# Substitutions in an antibody Fv against a HicA family toxin

The target was a type II toxin-antitoxin system HicA family toxin.

Target sequence: MPSVPVISGQKALRTFTRAGWVYTRRHGSHMILTKPGMNTTLSIPDHKELDTGTLRSLIRKSGLTVEEFINLIY

Starting Fv, numbered sequentially along each chain: VH: EVQLVQSGAEVKKPGASVKVSCKASGYTFTSGQIHWVRQAPGQGLEWIGYIQPQFDFTTYRRKFQGRVTMTADTSTSTVYMELSSLRSEDTAVYYCARAGISNLPLDYWGQGTLVTVSS VL: DVQVTQSPSSLSASVGDRVTITCRSSQSLLLRNGKNLLSWYLHKPGKAPQLLIYEASTRASGVPDRFSGSGSGTDFTLTISSLQPEDFATYYCQQYYLQPWTFGQGTKVEIK

Co-folded model of the target and the binder:
Amino acid sequence: MPSVPVISGQKALRTFTRAGWVYTRRHGSHMILTKPGMNTTLSIPDHKELDTGTLRSLIRKSGLTVEEFINLIY
Amino acid sequence: EVQLVQSGAEVKKPGASVKVSCKASGYTFTSGQIHWVRQAPGQGLEWIGYIQPQFDFTTYRRKFQGRVTMTADTSTSTVYMELSSLRSEDTAVYYCARAGISNLPLDYWGQGTLVTVSS
Amino acid sequence: DVQVTQSPSSLSASVGDRVTITCRSSQSLLLRNGKNLLSWYLHKPGKAPQLLIYEASTRASGVPDRFSGSGSGTDFTLTISSLQPEDFATYYCQQYYLQPWTFGQGTKVEIK
Repeated sequence: MPSVPVISGQKALRTFTRAGWVYTRRHGSHMILTKPGMNTTLSIPDHKELDTGTLRSLIRKSGLTVEEFINLIY
Repeated sequence: EVQLVQSGAEVKKPGASVKVSCKASGYTFTSGQIHWVRQAPGQGLEWIGYIQPQFDFTTYRRKFQGRVTMTADTSTSTVYMELSSLRSEDTAVYYCARAGISNLPLDYWGQGTLVTVSS
Repeated sequence: DVQVTQSPSSLSASVGDRVTITCRSSQSLLLRNGKNLLSWYLHKPGKAPQLLIYEASTRASGVPDRFSGSGSGTDFTLTISSLQPEDFATYYCQQYYLQPWTFGQGTKVEIK
């Protein structure tokens, strides 16, 4: 079982956009993403290092597995 | 009402660069994404990447990373795609196309720009 | 990369015929909310591609109702119920589930 990676908010943003999420606005220190046809939004803290619990929650909300998410990091 | 108007055809030698423009009108330029797609002679459509002008955010298909640069000029509502280190296999018609923020894929396309790379 | 493959590569048909084109994806394009991230385009030489169908089955604005899309997961179909003279073109499916976005190789519909 792959562990949740330690990455920045900016890298997480880029990774989620590769899975079809769209950066729609910034709200304070958070970058807000939506995906076509879904009511769910992702709120990514623009931190140099995301809390792994926060990233795990974002991955779950996105519908990706951790493995799928890791494969989109590049 | 939405229009994407591209710059004219280009003829280039191998190793050169080309910069294609795409001027948008009829919608709020800073909303949505502008994608680039090409079609080589006798081939299908190939996605290159996109720019989101609102955030100056770009992403490129891996094979083009290092050779492609997309930029936007909000004062002229124009997107540019520059492709460097041209090869003969880069000969293609290059299209810009809009994708909205919501769920529509490529709903409005430019007329296409033929780029020919020949020695 | 997610690959999409069309069948057939070409076909000949007459005005009034029912035409069916299939698109198969190397992985599921189905979201948890039940939407399939697959689109269909029409492309004529010298013209820009035209969006016909998105989310596998939703017609784009202004597209005649003779065009319909169906399927889910990995198998998708574009149907033209009664082919018209303006429908002779090349058709492409495209997945927008994961980057890179990829197109099928195209299906050329020719007049018989």

All structures and binding effects here were computed, and only experiments could confirm them.

## Candidate 1: heavy Q52Y

Heavy Gln52, in CDR-H2, hydrogen-bonded to the backbone of target Tyr23. The sequence containing Q52Y was predicted to bind far more loosely than the starting design, which remained the running best.

No reliable complex emerged. Tyrosine probably could not reproduce the amide's hydrogen bond in the same space.

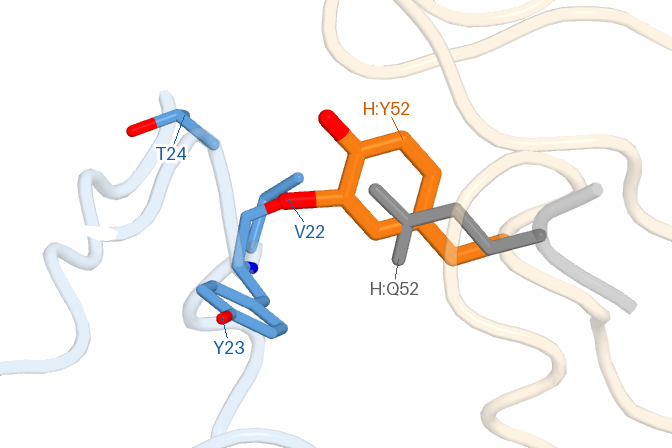
Heavy Q52Y, with the old side chain gray, the new one orange, and target Val22, Tyr23 and Thr24 blue. Throughout, dashed lines are the polar contacts of just the one model drawn; a bond that most other predictions lack is treated as absent in the text.

## Candidate 2: heavy I101L + light L31T

Heavy Ile101 in CDR-H3 grazed target Val22 and Thr24, while light Leu31 in CDR-L1 rested against target Lys35 and Met38. The pair reinforced the modelled interaction and became part of the running best.

Both new side chains made only faint contact, heavy Leu101 around target Val22 to Thr24 and Thr34, and light Thr31 along target Pro36 to Met38. However, heavy Asn103 now met target Val22, and light Leu37 met target Pro36. The loops may have settled closer, though neither substitution could be credited alone.

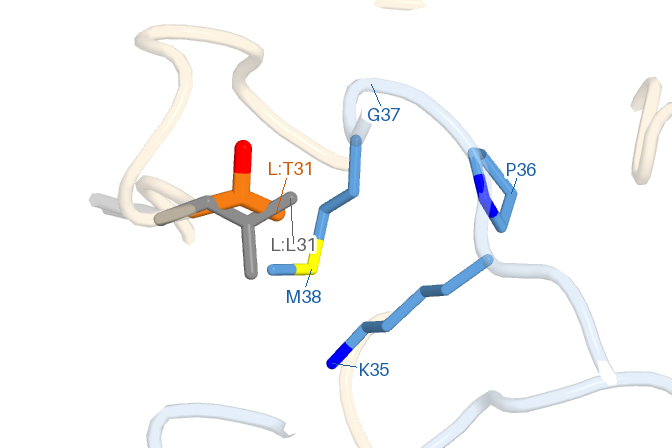
Light L31T beside target Lys35, Pro36, Gly37 and Met38.

## Candidate 3: light N33F

Light Asn33 in CDR-L1 lay against target Gly37 and Met38. With N33F, the predicted association deteriorated sharply, and the substitution was dropped.

The ring contacted target Met38 and Asn39 but not Gly37, and heavy Asn103 lost target Val22. A rigid, nonpolar ring probably suited this loop's exposed backbone poorly.

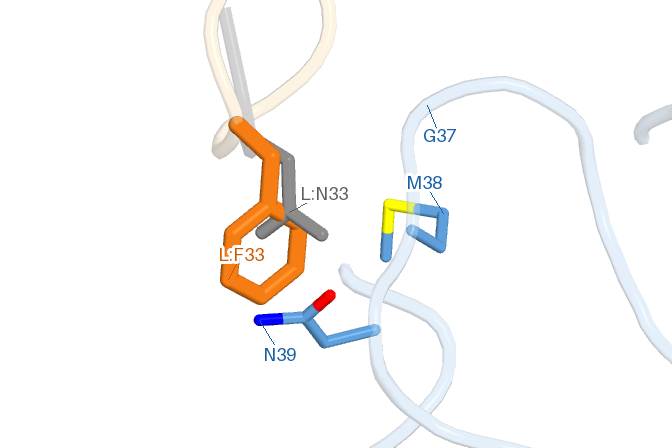
Light N33F beside target Gly37, Met38 and Asn39.

## Candidate 4: heavy S31D + D56S + F57L + N103G

Heavy Ser31 in CDR-H1 and Asp56 in CDR-H2 had no steady target contact. Heavy Phe57 covered Leu13, Arg14 and Thr17 on a target helix, and heavy Asn103 touched target Val22 and Pro36. This sequence was predicted to bind much more loosely than the running best and was discarded.

The Fv could not be placed reliably. Removing the ring from the helix or loosening CDR-H3 with glycine might have been responsible, but the effects could not be separated.

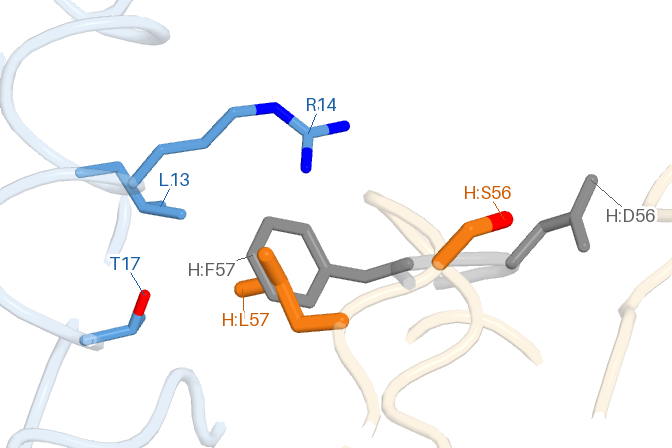
Heavy F57L and D56S, with target Leu13, Arg14 and Thr17.

## Candidate 5: light R32L + L98Y

Light Arg32 in CDR-L1 brushed target Gly63, and light Leu98 in CDR-L3 sat against target Ala19. Together the substitutions undermined the computed interaction, so neither was kept.

Light Leu32 and Thr31 packed against target Met38, while light Tyr98 stayed on target Ala19. Light Asn33 gained a hydrogen bond to the target Asn39 backbone but lost its packing against Gly37, and heavy Asn103 left target Val22. The gains apparently did not repay the losses.

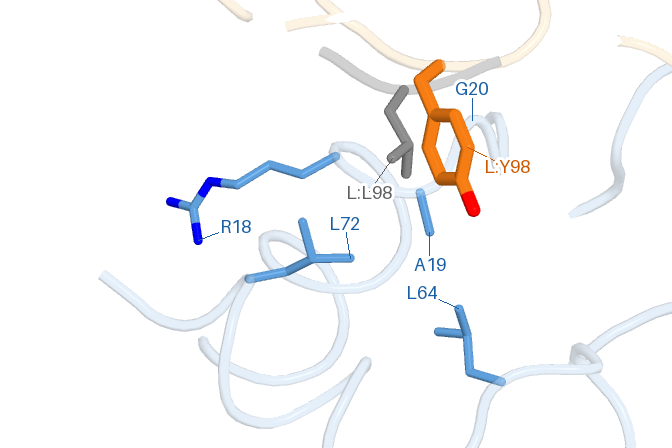
Light L98Y among target Arg18, Ala19, Gly20, Leu64 and Leu72.

## Candidate 6: heavy N103T

Heavy Asn103 in CDR-H3 contacted target Val22 and Pro36. With N103T, the predicted association improved, giving a new running best.

Threonine only skimmed target Pro36, and light Leu37 lost that contact, but neighbouring heavy Leu104 now packed against target Val22 and Pro36. The short, branched threonine may have reshaped the loop so that leucine, a better match for these nonpolar residues, took over.

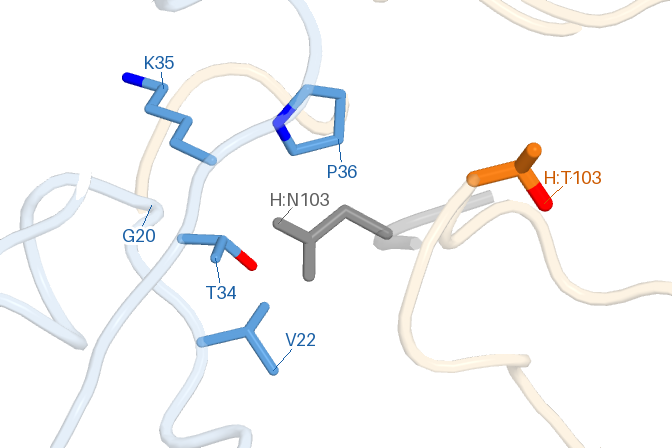
Heavy N103T near target Gly20, Val22 and Thr34 to Pro36.

## Candidate 7: light N33Q

Light Asn33 now lay against target Gly37, shared a backbone-to-backbone hydrogen bond with it, and also bonded to target Asn39. The sequence containing N33Q was predicted to bind more loosely and was set aside.

Glutamine spanned target Gly37 to Asn39 and kept the Asn39 bond. However, the backbones of light Arg32 and Tyr97 lost their hydrogen bonds to target Gly37 and Lys35, respectively. In this background, the extra methylene may have nudged nearby backbone out of position.

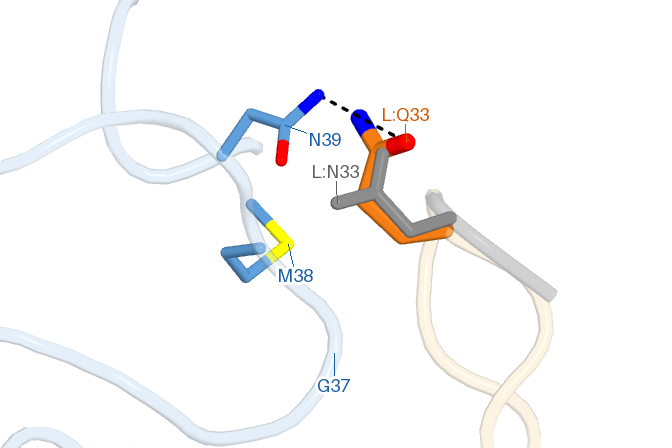
Light N33Q alongside target Gly37, Met38 and Asn39.

## Candidate 8: heavy F55Y + L101I + L104Y + light N33K

Heavy Phe55 in CDR-H2 covered the target strand from Tyr23 to Arg25. Heavy Leu101 touched target Val22, heavy Leu104 touched target Val22 and Pro36, and light Asn33 held target Gly37 and Asn39. These substitutions severely undermined the modelled interaction, and the running best stood.

Heavy Tyr55 kept only target Tyr23, heavy Ile101 shifted to target Thr24, and heavy Tyr104 kept only target Pro36. Light Lys33 met target Met38, while light-chain hydrogen bonds to target Lys35, Gly37 and Asn39 disappeared. Poorer fit at both strand and loop was the likely cause, with no single culprit isolated.

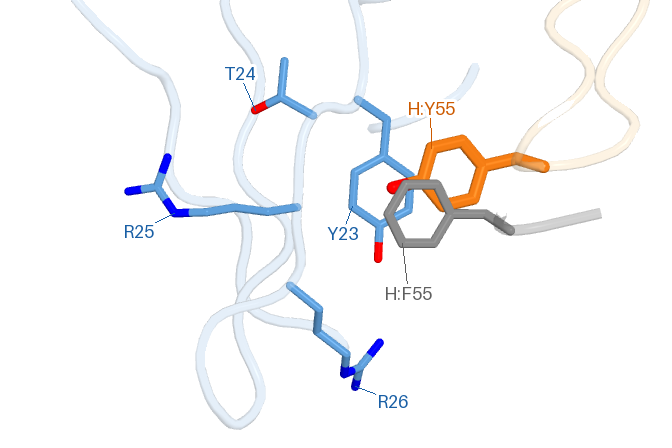
Heavy F55Y beside target Tyr23, Thr24, Arg25 and Arg26.

## Candidate 9: heavy F57L + T103P + light N33K + W101F

Heavy Phe57 covered the target helix, heavy Thr103 grazed target Pro36, and light Asn33 bonded to target Gly37 and Asn39. Light Trp101 in CDR-L3 had no steady contact. With this set, the predicted association deteriorated greatly, and the candidate was dropped.

Heavy Leu57 reached only target Arg14, suggesting that leucine could not replace the broad ring. Light Lys33 lay along target Gly37 to Asn39 without the earlier hydrogen bonds, which may also have mattered. Heavy Pro103 and light Phe101 made only glancing contacts.

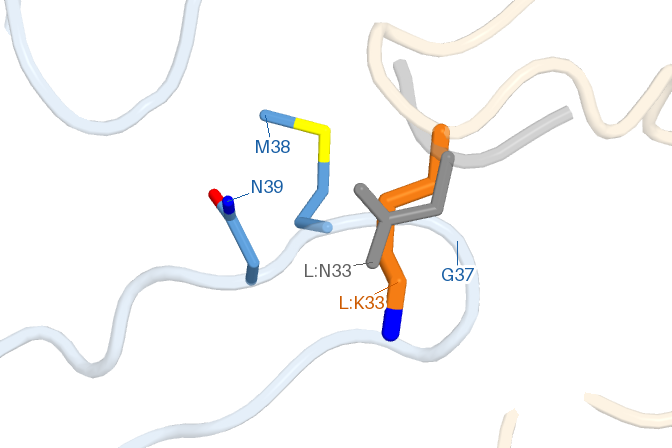
Light N33K next to target Gly37, Met38 and Asn39.

## Candidate 10: light R32D

Light Arg32 touched target Met38 and shared a backbone hydrogen bond with target Gly37. The sequence containing R32D was predicted to bind about as tightly as the running best, which stayed in place.

Aspartate preserved both contacts. Reversing the charge probably mattered little because neither contact required a charged side chain.

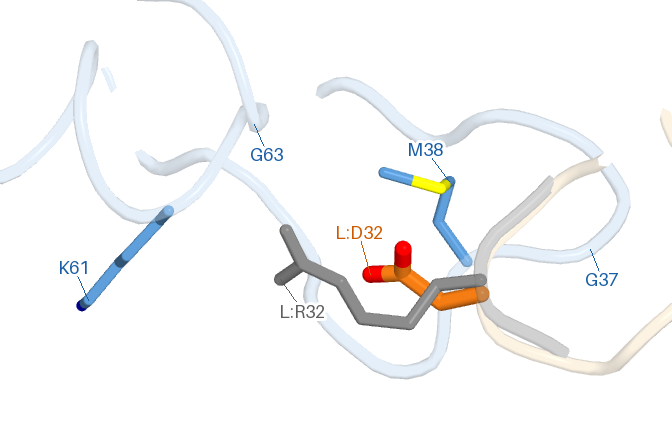
Light R32D with target Gly37, Met38, Lys61 and Gly63.

## Candidate 11: heavy S102K + light R32D + N33Q + W101F

Heavy Ser102 in CDR-H3 brushed target Pro36, light Arg32 and Asn33 engaged target Gly37 to Asn39, and light Trp101 made no lasting contact. The combination reinforced the computed interaction and became the running best.

Light Asp32 stayed on target Met38 and traded its Gly37 hydrogen bond for one to the Asn39 backbone. Light Gln33 packed along target Gly37 to Asn39, bonding to both ends. Light Thr31 gained target Met38, and light Leu37 regained target Pro36. Heavy Lys102 remained peripheral, and light Phe101 had no steady contact.

Alone, R32D had been neutral and N33Q harmful. They may have cooperated here, although the other two substitutions could have helped indirectly.

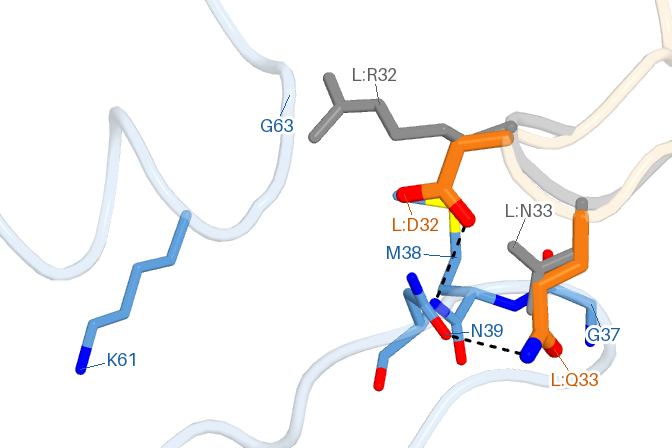
Light N33Q and R32D with target Gly37 to Asn39, Lys61 and Gly63.

## Candidate 12: heavy L104Y + light T31L + D32R + Q33N

Heavy Leu104 covered target Val22 and Pro36, while light Thr31, Asp32 and Gln33 hydrogen-bonded along target Gly37 to Asn39. With tyrosine introduced and the starting CDR-L1 restored, the predicted association deteriorated markedly, so nothing was carried forward.

Heavy Tyr104 again missed target Val22. Light Leu31 packed without a hydrogen bond, light Arg32 lost steady contact, and light Asn33 only bonded to the target Gly37 backbone. Losses on either chain could have driven the decline.

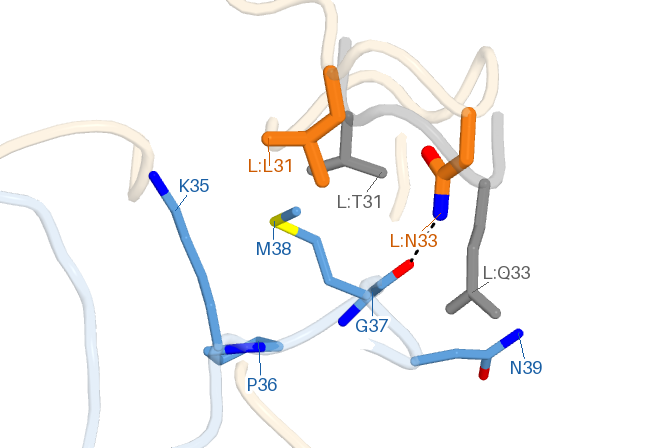
Light T31L and Q33N along target Lys35 to Asn39.

## Candidate 13: light Q33K

Light Gln33 lay along target Gly37 to Asn39, hydrogen-bonding to both ends. The sequence containing Q33K had essentially unchanged predicted affinity, and glutamine was retained.

Lysine kept the packing and the backbone bond to target Gly37. The bonds to target Asn39 vanished, but light Asp32 gained one to target Gly37. In this background, a long, flexible side chain seemed sufficient.

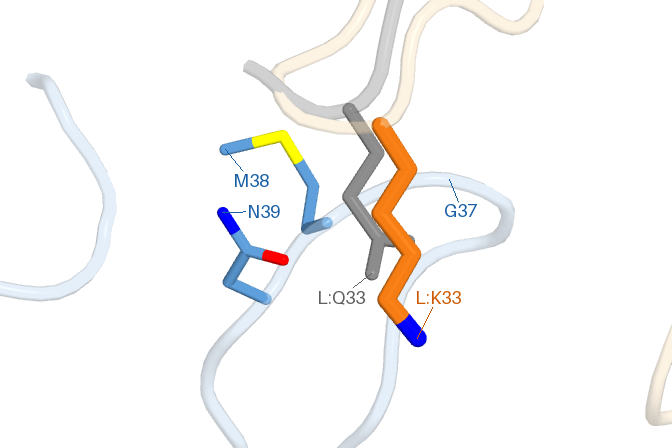
Light Q33K beside target Gly37, Met38 and Asn39.

## Candidate 14: heavy Y50G + light D32N

Heavy Tyr50 in CDR-H2 lightly touched target Thr17 and Trp21, while light Asp32 contacted target Met38 and bonded to the Asn39 backbone. The pair undermined the modelled interaction and was not kept.

Heavy Gly50 had no steady contact, and light Asn32 retained only target Met38. Light Gln33 lost its bond to target Asn39. Heavy Thr59 and light Gln99 packed against target Thr17, but Gln99 lost its hydrogen bond there. Removing the tyrosine may have cost structural support, though D32N could also have contributed.

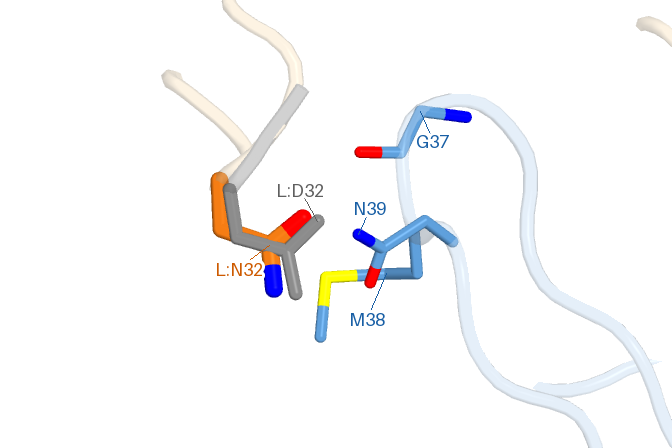
Light D32N near target Gly37, Met38 and Asn39.

## Candidate 15: heavy F57W

Heavy Phe57 rested on target Leu13, Arg14 and Thr17. With F57W, the predicted association deteriorated drastically, and phenylalanine stayed.

No trustworthy binding geometry was found, so contacts could not explain the result. The larger indole may not have fitted against the helix.

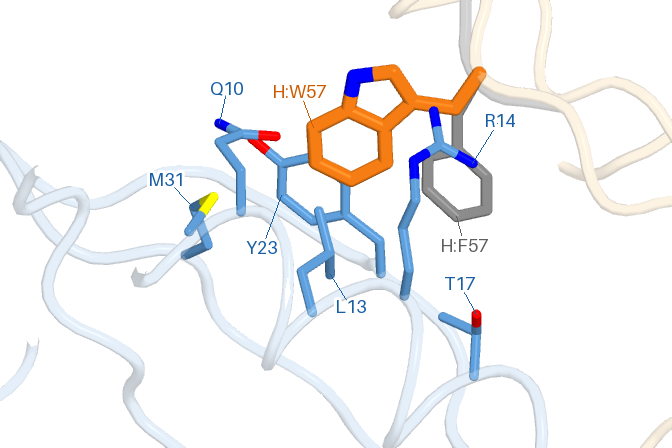
Heavy F57W laid onto the earlier design's pose, near target Leu13, Arg14 and Thr17.

## What the predictions favored

Candidate 11 was the overall best, with a confidently modelled interface and far better predicted binding than the start. It carried heavy I101L + S102K + N103T and light L31T + R32D + N33Q + W101F.

Final sequence: VH: EVQLVQSGAEVKKPGASVKVSCKASGYTFTSGQIHWVRQAPGQGLEWIGYIQPQFDFTTYRRKFQGRVTMTADTSTSTVYMELSSLRSEDTAVYYCARAGLKTLPLDYWGQGTLVTVSS VL: DVQVTQSPSSLSASVGDRVTITCRSSQSLLTDQGKNLLSWYLHKPGKAPQLLIYEASTRASGVPDRFSGSGSGTDFTLTISSLQPEDFATYYCQQYYLQPFTFGQGTKVEIK

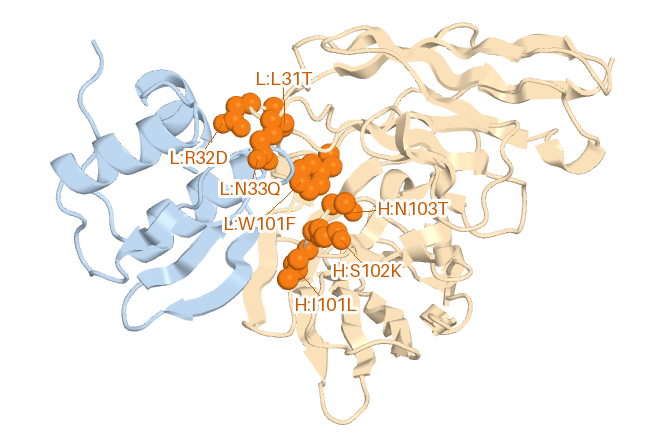
The final complex, with the target pale blue, the binder pale orange and side chains differing from the start as orange spheres.

On the heavy chain, the predictions favored Phe57 against the target helix, Phe55 across the strand, and the Gln52 amide at the target Tyr23 backbone. They also favored compact heavy Thr103 beside aliphatic Leu104, which covered target Val22 and Pro36.

On the light chain, they favored polar Thr31, Asp32 and Gln33 as a set along target Gly37 to Asn39, with lysine tolerated at 33 in that setting. Light Tyr97, Leu98 and Gln99 held target Lys35, Ala19 and the Thr17 to Arg18 stretch, respectively, though none was varied alone.

The clearest things to avoid were tyrosine at heavy 52, tryptophan at heavy 57 and phenylalanine at light 33. Heavy Y50G, F55Y, F57L and L104Y also looked unfavorable, but were seen only in combinations.